# A nanobody against flagellar protein FlgP

Target, FlgP from Alteromonadales: MEPQDYPVLSAIGYAPIKAQRGATDSTKMLMAIKASKLDAYRELTEQVYGQKVDGSQTLSNFILSDERLSSSVQGVIRGARVIKSYPVGDDLYATELELDFKRVYDIYLSTARPKRVKDVHYY

Starting nanobody, numbered sequentially along its chain: EVQLVESGGGLVQTGDSLRLSCAASGSDISHGIVAWFRQAPGKQRELVARVFASGSTYYADFAKVRFTISRDTAKQTVYLQMSSLRPEDTAVYYCAVILDFKTYWGQGTQVTVSS

Here is the predicted structure of the unmutated complex.
Amino acid sequence: MEPQDYPVLSAIGYAPIKAQRGATDSTKMLMAIKASKLDAYRELTEQVYGQKVDGSQTLSNFILSDERLSSSVQGVIRGARVIKSYPVGDDLYATELELDFKRVYDIYLSTARPKRVKDVHYY
Amino acid sequence: EVQLVESGGGLVQTGDSLRLSCAASGSDISHGIVAWFRQAPGKQRELVARVFASGSTYYADFAKVRFTISRDTAKQTVYLQMSSLRPEDTAVYYCAVILDFKTYWGQGTQVTVSS
């Protein structure tokens, strides 16, 4: 399979504000921002791991079996772009993440899938 | 920090069933990706099954019909139900959890299937 259009994955994470630990409203807000981002990362991770990368197989087929691939992909996910960060209503905070799946697919190609040896054969 | 302890392995006959358990402690694994792996002597560790927090599952080809992964969030426990066991299923079975950019592993439980 040769993907011509890589999906741009997006995930939204949510966290309550008032239920956070902290002595002040400012501390609770900072905790909610962090928690909402973590929630978004969890959602994004499942979207990435669920992508098809070779026929009908998903990335999880390969990532979970190969610790170097897993570590590299987790690093890309951690670096996902925050596109929005905002309160929702009275008590929720939301963080939106965006990730170009091409960045993950390139790691898969270079790490998991067989490729030509370093002595390059042009074609 | 998550600690994982597998149990339920043992010696069984071809055709038997076993249920493996993986007890998690330290942190709540409800949001993690959970998986079972196996490693036979002299072979590389291979994925058996995984389940997302969303409930979505994946099974290796050898496991699709015969094995079922599940979790019980209230008990913080992951299960692998194995049926129609074969000698080639003989391996150490490991539980793994991917949570917040870290992978946690159990110590493994031995499953031996005699002909």

Every structure and binding outcome here is a computed prediction, and none comes from a laboratory measurement.

## The binding loops and the target helices

Q: Binder F52 in CDR2 rests on target E46, Y49 and G50, while binder F101 in CDR3 lies against target Y41, Q74, I77 and R78. What happens with F52->N and F101->D?

A: Predicted binding is greatly reduced, and no reliable pose emerges. Replacing two rings with small polar groups probably removes much of the nonpolar contact, though neither change is isolated.

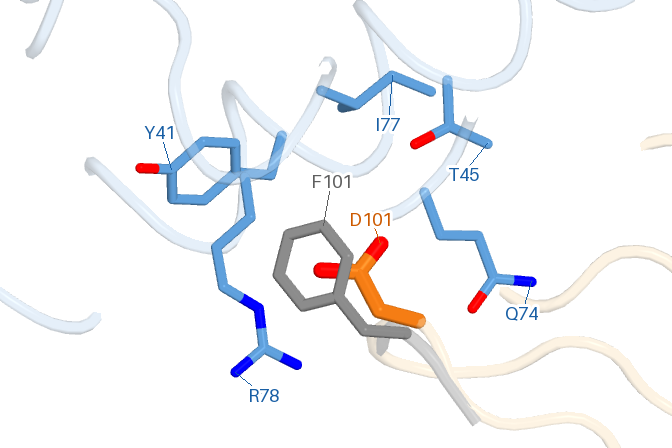
F101->D overlaid on the earlier pose near target Y41, Q74, I77 and R78, with the old side chain gray, the new orange and target residues blue. Here and below, any dashes link polar atoms that lie close in one sampled model; some don't hold up in repeat predictions, and the text doesn't count them.

Q: Binder I33 in CDR1 touches target E46 and Y49, and binder I98 in CDR3 touches target L64. How do I33->L and I98->A fare?

A: Predicted affinity increases, and this variant becomes the working design. L33 meets target Y49 and L64, while A98 retains L64. Binder T103 and W105 also reach L64, and binder L47 reaches target N61, although a few other contacts lapse. The two changes together may let the target's leucine settle among more binder side chains.

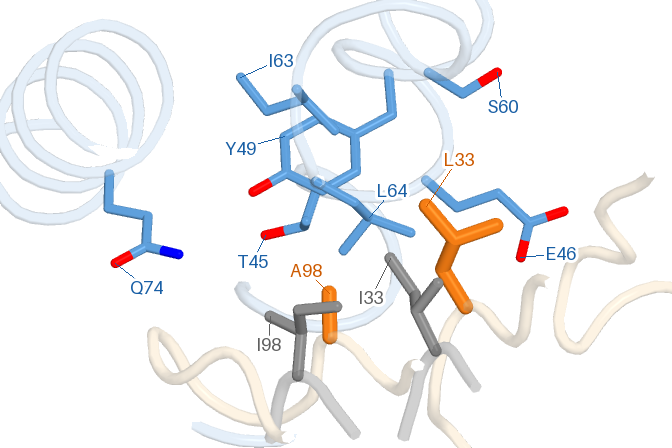
I33->L and I98->A beside target E46, Y49 and L64.

Q: Binder S54 in CDR2 hydrogen-bonds to target E46 through both backbone and side chain, and binder F101 occupies the patch around target Y41. What follows from S54->Q with F101->W?

A: The calculation strongly disfavors the pair. Q54 bonds to target E43 instead of E46. W101 gains a backbone hydrogen bond to target Q74 but loses I77. Either larger side chain may fit its site less well.

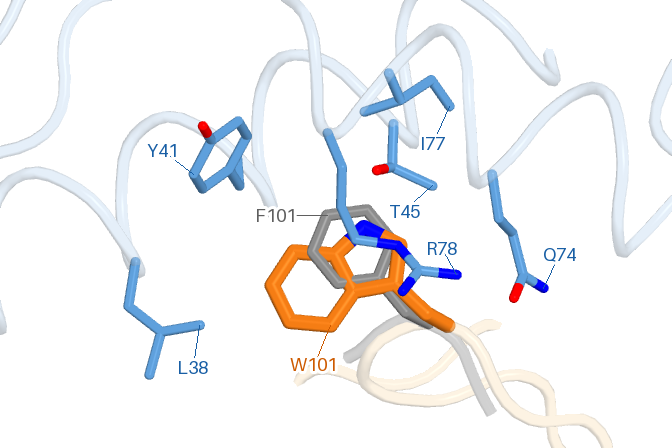
F101->W among target Y41, Q74, I77 and R78.

Q: Binder D100 in CDR3 forms a salt bridge with target R42. What does D100->T do?

A: Predicted affinity decreases. T100 touches target Y41, but the bridge is gone and binder F101 loses target Q74. A new hydrogen bond from binder H31 to R42 apparently cannot replace the charge pair.

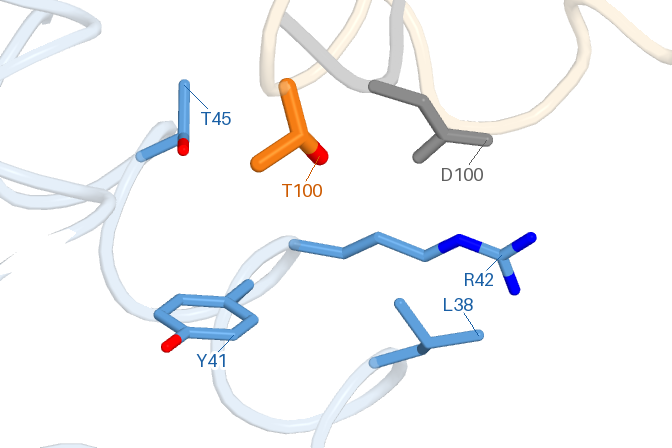
D100->T near target Y41 and R42.

Q: Binder F52 now covers target E46, Y49, G50 and S60, and binder F101 still meets target Y41, Q74, I77 and R78. How does F52->Y with F101->T compare?

A: Predicted binding is sharply reduced, with no dependable placement of the nanobody. Threonine may be too short for the F101 site, or the tyrosine hydroxyl may be hard to accommodate.

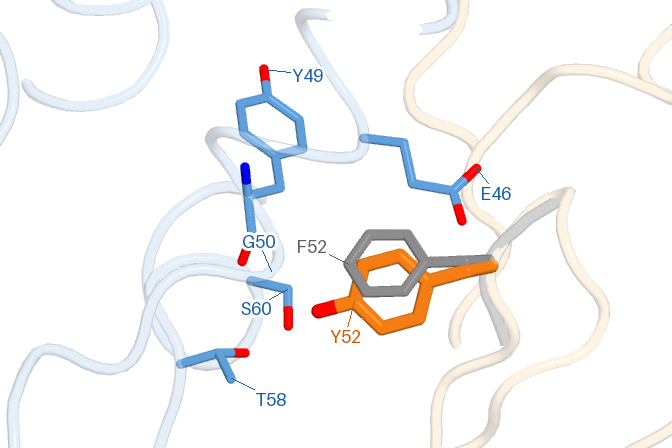
F52->Y overlaid on the earlier pose beside target E46, Y49, G50 and S60.

## CDR2 and the flank of CDR3

Q: Binder A53 in CDR2 only grazes target E46. What is the effect of A53->Y?

A: This single change is strongly disfavored by the calculation, which finds no convincing complex. A position with little contact need not have spare room, and a ring here may crowd the loop against the target helix.

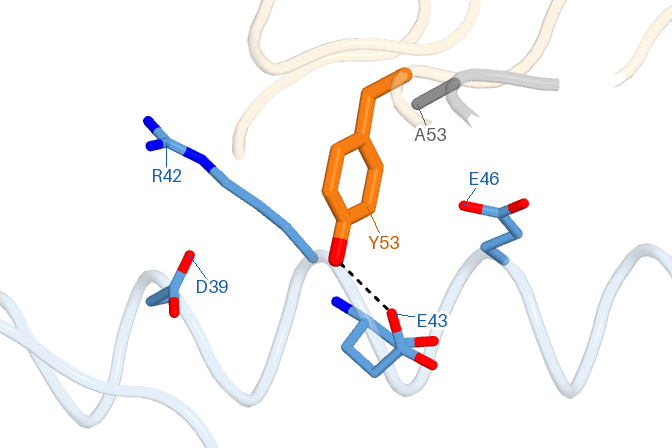
A53->Y near target R42, E43 and E46.

Q: Binder R50 in CDR2 leans on and hydrogen-bonds to target S60, while binder T103 in CDR3 touches target L64. What do R50->E and T103->D produce?

A: Predicted binding is reduced. E50 hydrogen-bonds to target T58 and S60, and D103 to target S70 and Q74. However, binder positions 33 and 103 lose target L64, and binder F37 and F52 also shed contacts. The new bonds may not repay the lost packing and the cost of stripping water from two carboxylates.

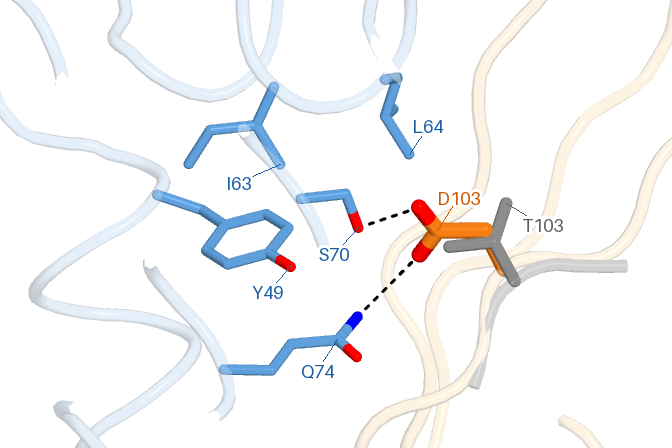
T103->D beside target L64, S70 and Q74.

Q: R50->K keeps the positive charge on the binder residue that bonds to target S60. What is predicted?

A: Predicted affinity decreases steeply, and the pose becomes uncertain. Charge alone seems insufficient, since lysine lacks arginine's flat array of hydrogen-bond donors. The contacts do not explain why the loss exceeds that of the glutamate-bearing variant.

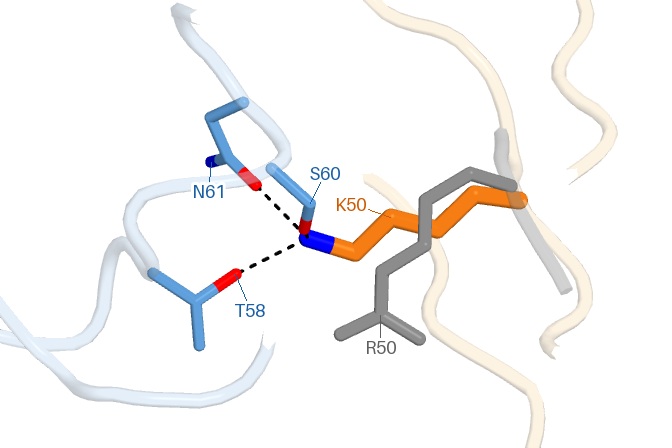
R50->K near target T58, S60 and N61.

Q: Binder T103 sits against target L64. How does T103->N fare?

A: Predicted binding is improved, and N103 joins the working design. It keeps target L64 and adds a hydrogen bond to target S70, while binder A96 also reaches L64. The neutral amide seems to add a polar bond without sacrificing the nearby packing.

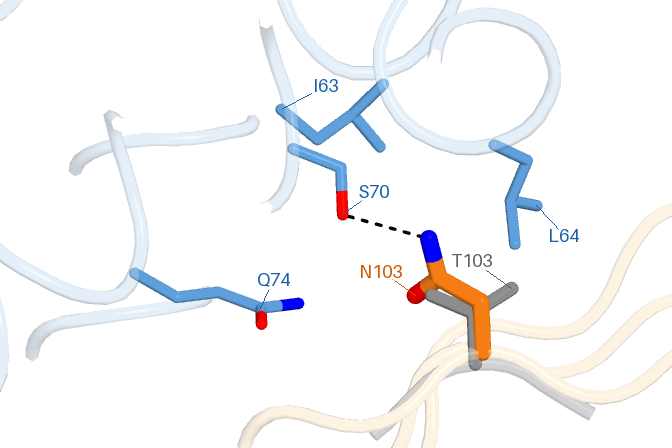
T103->N beside target L64, S70 and Q74.

## CDR3 and its neighbors

Q: Binder F101 spans target Y41, Q74, I77 and R78. What does F101->D do by itself?

A: The calculation disfavors it. D101 retains only target Q74, although binder N103 gains bonds to the target backbone at I63 and L64. Even with target R78 nearby, this patch appears to prefer a broad nonpolar face to a negative charge.

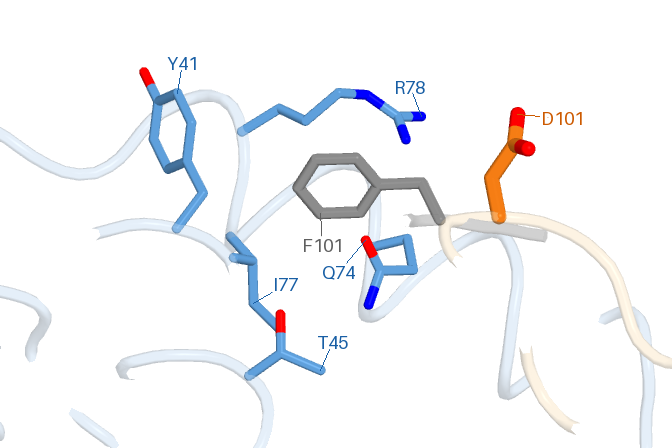
F101->D among target Y41, Q74, I77 and R78.

Q: Binder D100 pairs with target R42, and binder N103 engages target L64 and S70. What comes of D100->E with N103->G?

A: Predicted affinity decreases greatly, leaving no trustworthy pose. Glycine removes the amide and may loosen CDR3, while the longer glutamate may misplace its charge. Their effects cannot be separated here.

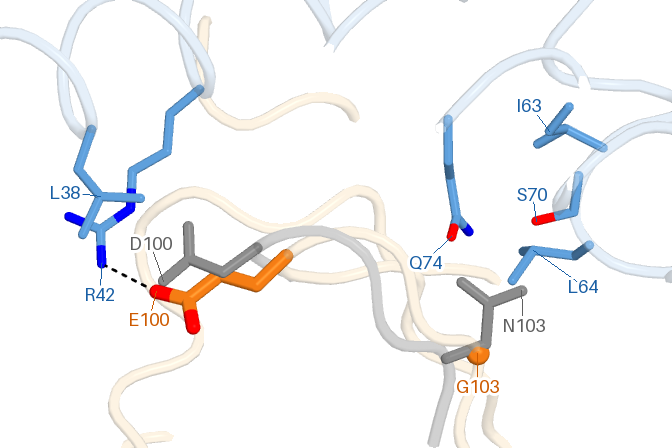
D100->E and N103->G near target R42, L64 and S70.

Q: Binder A35 in CDR1 just brushes target L64, which binder N103 touches while bonding to target S70. How do A35->L and N103->Y compare with the working design?

A: Predicted binding is far weaker. The nanobody adopts a different pose, with Y103 against target V88 and L92 and no lasting target contact for L35. The added bulk plausibly crowds L64 out of its place.

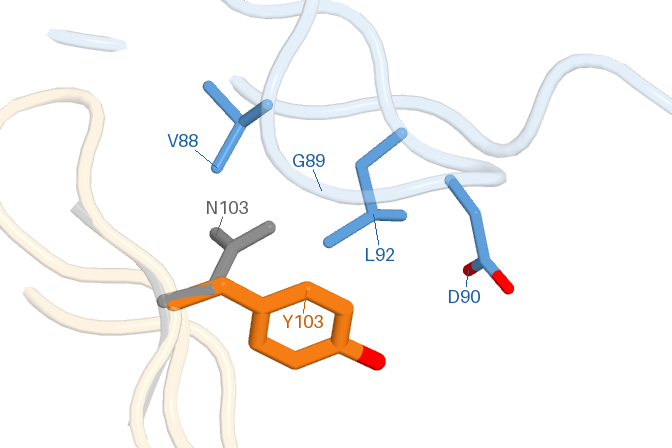
N103->Y near target V88 and L92, with the earlier binder overlaid on the new pose.

## Around target Y49, S60 and L64

Q: Binder F52 lies across target E46, Y49, G50 and S60. What happens with F52->M?

A: The change is favored by the calculation and enters the working design. M52 keeps the same partners. Binder L33 and R50 gain packing against target S60, and R50 takes over from binder Y58 in hydrogen-bonding to target N61. A flexible nonpolar chain may cover this surface while letting its neighbors settle closer.

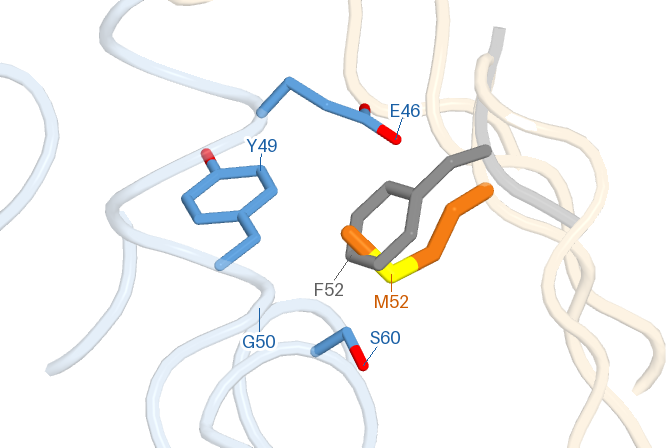
F52->M against target E46, Y49, G50 and S60.

Q: Binder L33 touches target Y49, S60 and L64. Binder Y58 in CDR2 rests on target Q57 and N61 and hydrogen-bonds to Q57. What do L33->V and Y58->N do?

A: Predicted binding is severely reduced, and no pose can be assigned with confidence. Both replacements are shorter, so either may fail to reach its former partners.

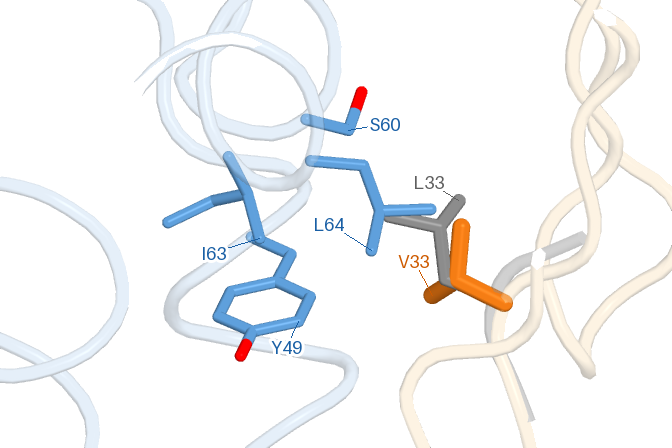
L33->V near target Y49, S60 and L64.

Q: Binder R50 now hydrogen-bonds to target T58, S60 and N61, and binder S54 to target E46. What is the result of R50->G with S54->T?

A: Predicted affinity decreases. G50 makes no persistent contact, and T54 keeps the backbone bond to E46 but loses the side-chain one. The missing hydrogen bonds probably account for the decline, perhaps cushioned by binder Y58 shifting from target Q57 to S60.

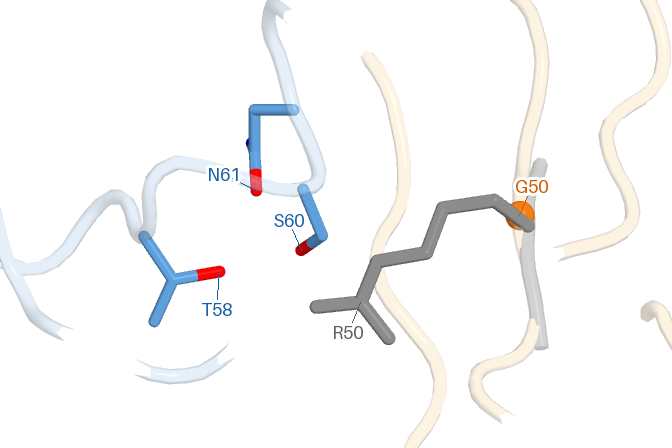
R50->G beside target T58, S60 and N61.

Q: Binder A98 touches target L64, and binder F101 meets target Y41, Q74, I77 and R78. How does A98->M with F101->Y fare?

A: The variant is heavily disfavored by the calculation. M98 reaches target Y49, I63, L64 and S70, but binder A96 and W105 lose L64, and Y101 loses target Q74 and I77. Methionine may wedge the surfaces apart, or the added hydroxyl may displace the ring.

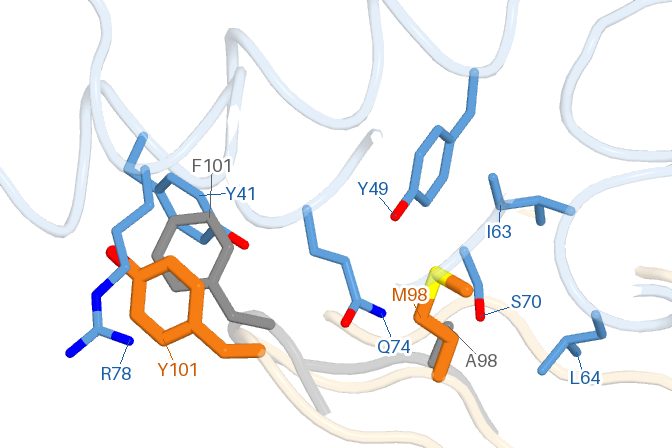
A98->M and F101->Y among target Y41, Y49, L64 and R78.

Q: Binder L33 contacts target Y49, S60 and L64, while binder N103 touches L64 and now bonds to target S70 and Q74. What follows from L33->I with N103->K?

A: There is a large decrease in predicted affinity. K103 forms a salt bridge with target E67 and bonds to S70 and the L64 backbone, but loses Q74. Binder I33 and W105 no longer touch L64. The disturbed packing seems to outweigh the new charge pair, though either change could be responsible.

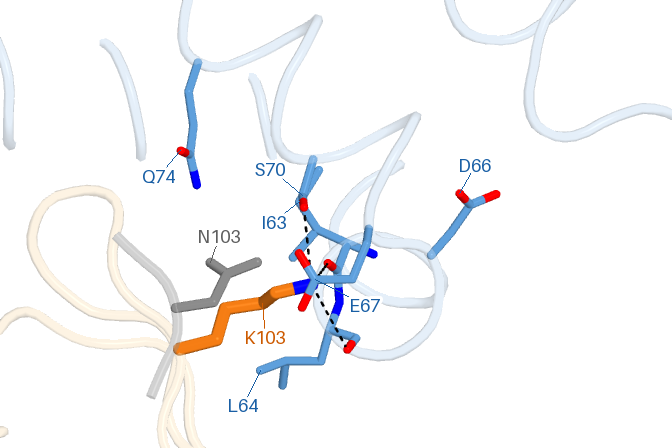
N103->K near target L64, E67, S70 and Q74.

## The interface as a whole

The best design carries I33->L, F52->M, I98->A and T103->N, and its predicted binding is greatly improved over the start, with a confidently modelled interface.

Its sequence: EVQLVESGGGLVQTGDSLRLSCAASGSDISHGLVAWFRQAPGKQRELVARVMASGSTYYADFAKVRFTISRDTAKQTVYLQMSSLRPEDTAVYYCAVALDFKNYWGQGTQVTVSS

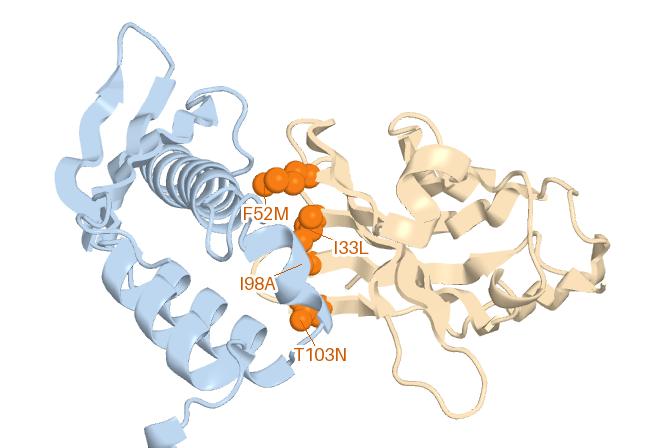
The final complex, with the target pale blue, the binder pale orange and the side chains that differ from the start as orange spheres.

The predictions favor a binder that encloses target L64, here with L33, F37, A96, A98, N103 and W105. Leucine at binder position 33 paired with a small residue at 98 suits this site, as does a neutral amide at 103 reaching target S70 and Q74.

Elsewhere, they favor phenylalanine at binder position 101 against target Y41, Q74, I77 and R78, and aspartate at 100 opposite target R42. In CDR2 they prefer flexible, nonpolar M52 over target Y49 and G50, R50 bonding to target T58, S60 and N61, and small A53 and S54 beside target E46. The evidence for positions 33, 54 and 98 comes only from paired changes.

The calculations argue against a bulky ring at binder position 53, lysine at 50, and losing the charge at 100 or the ring at 101. Variants that gain hydrogen bonds or a salt bridge while giving up packing around target L64 are also disfavored.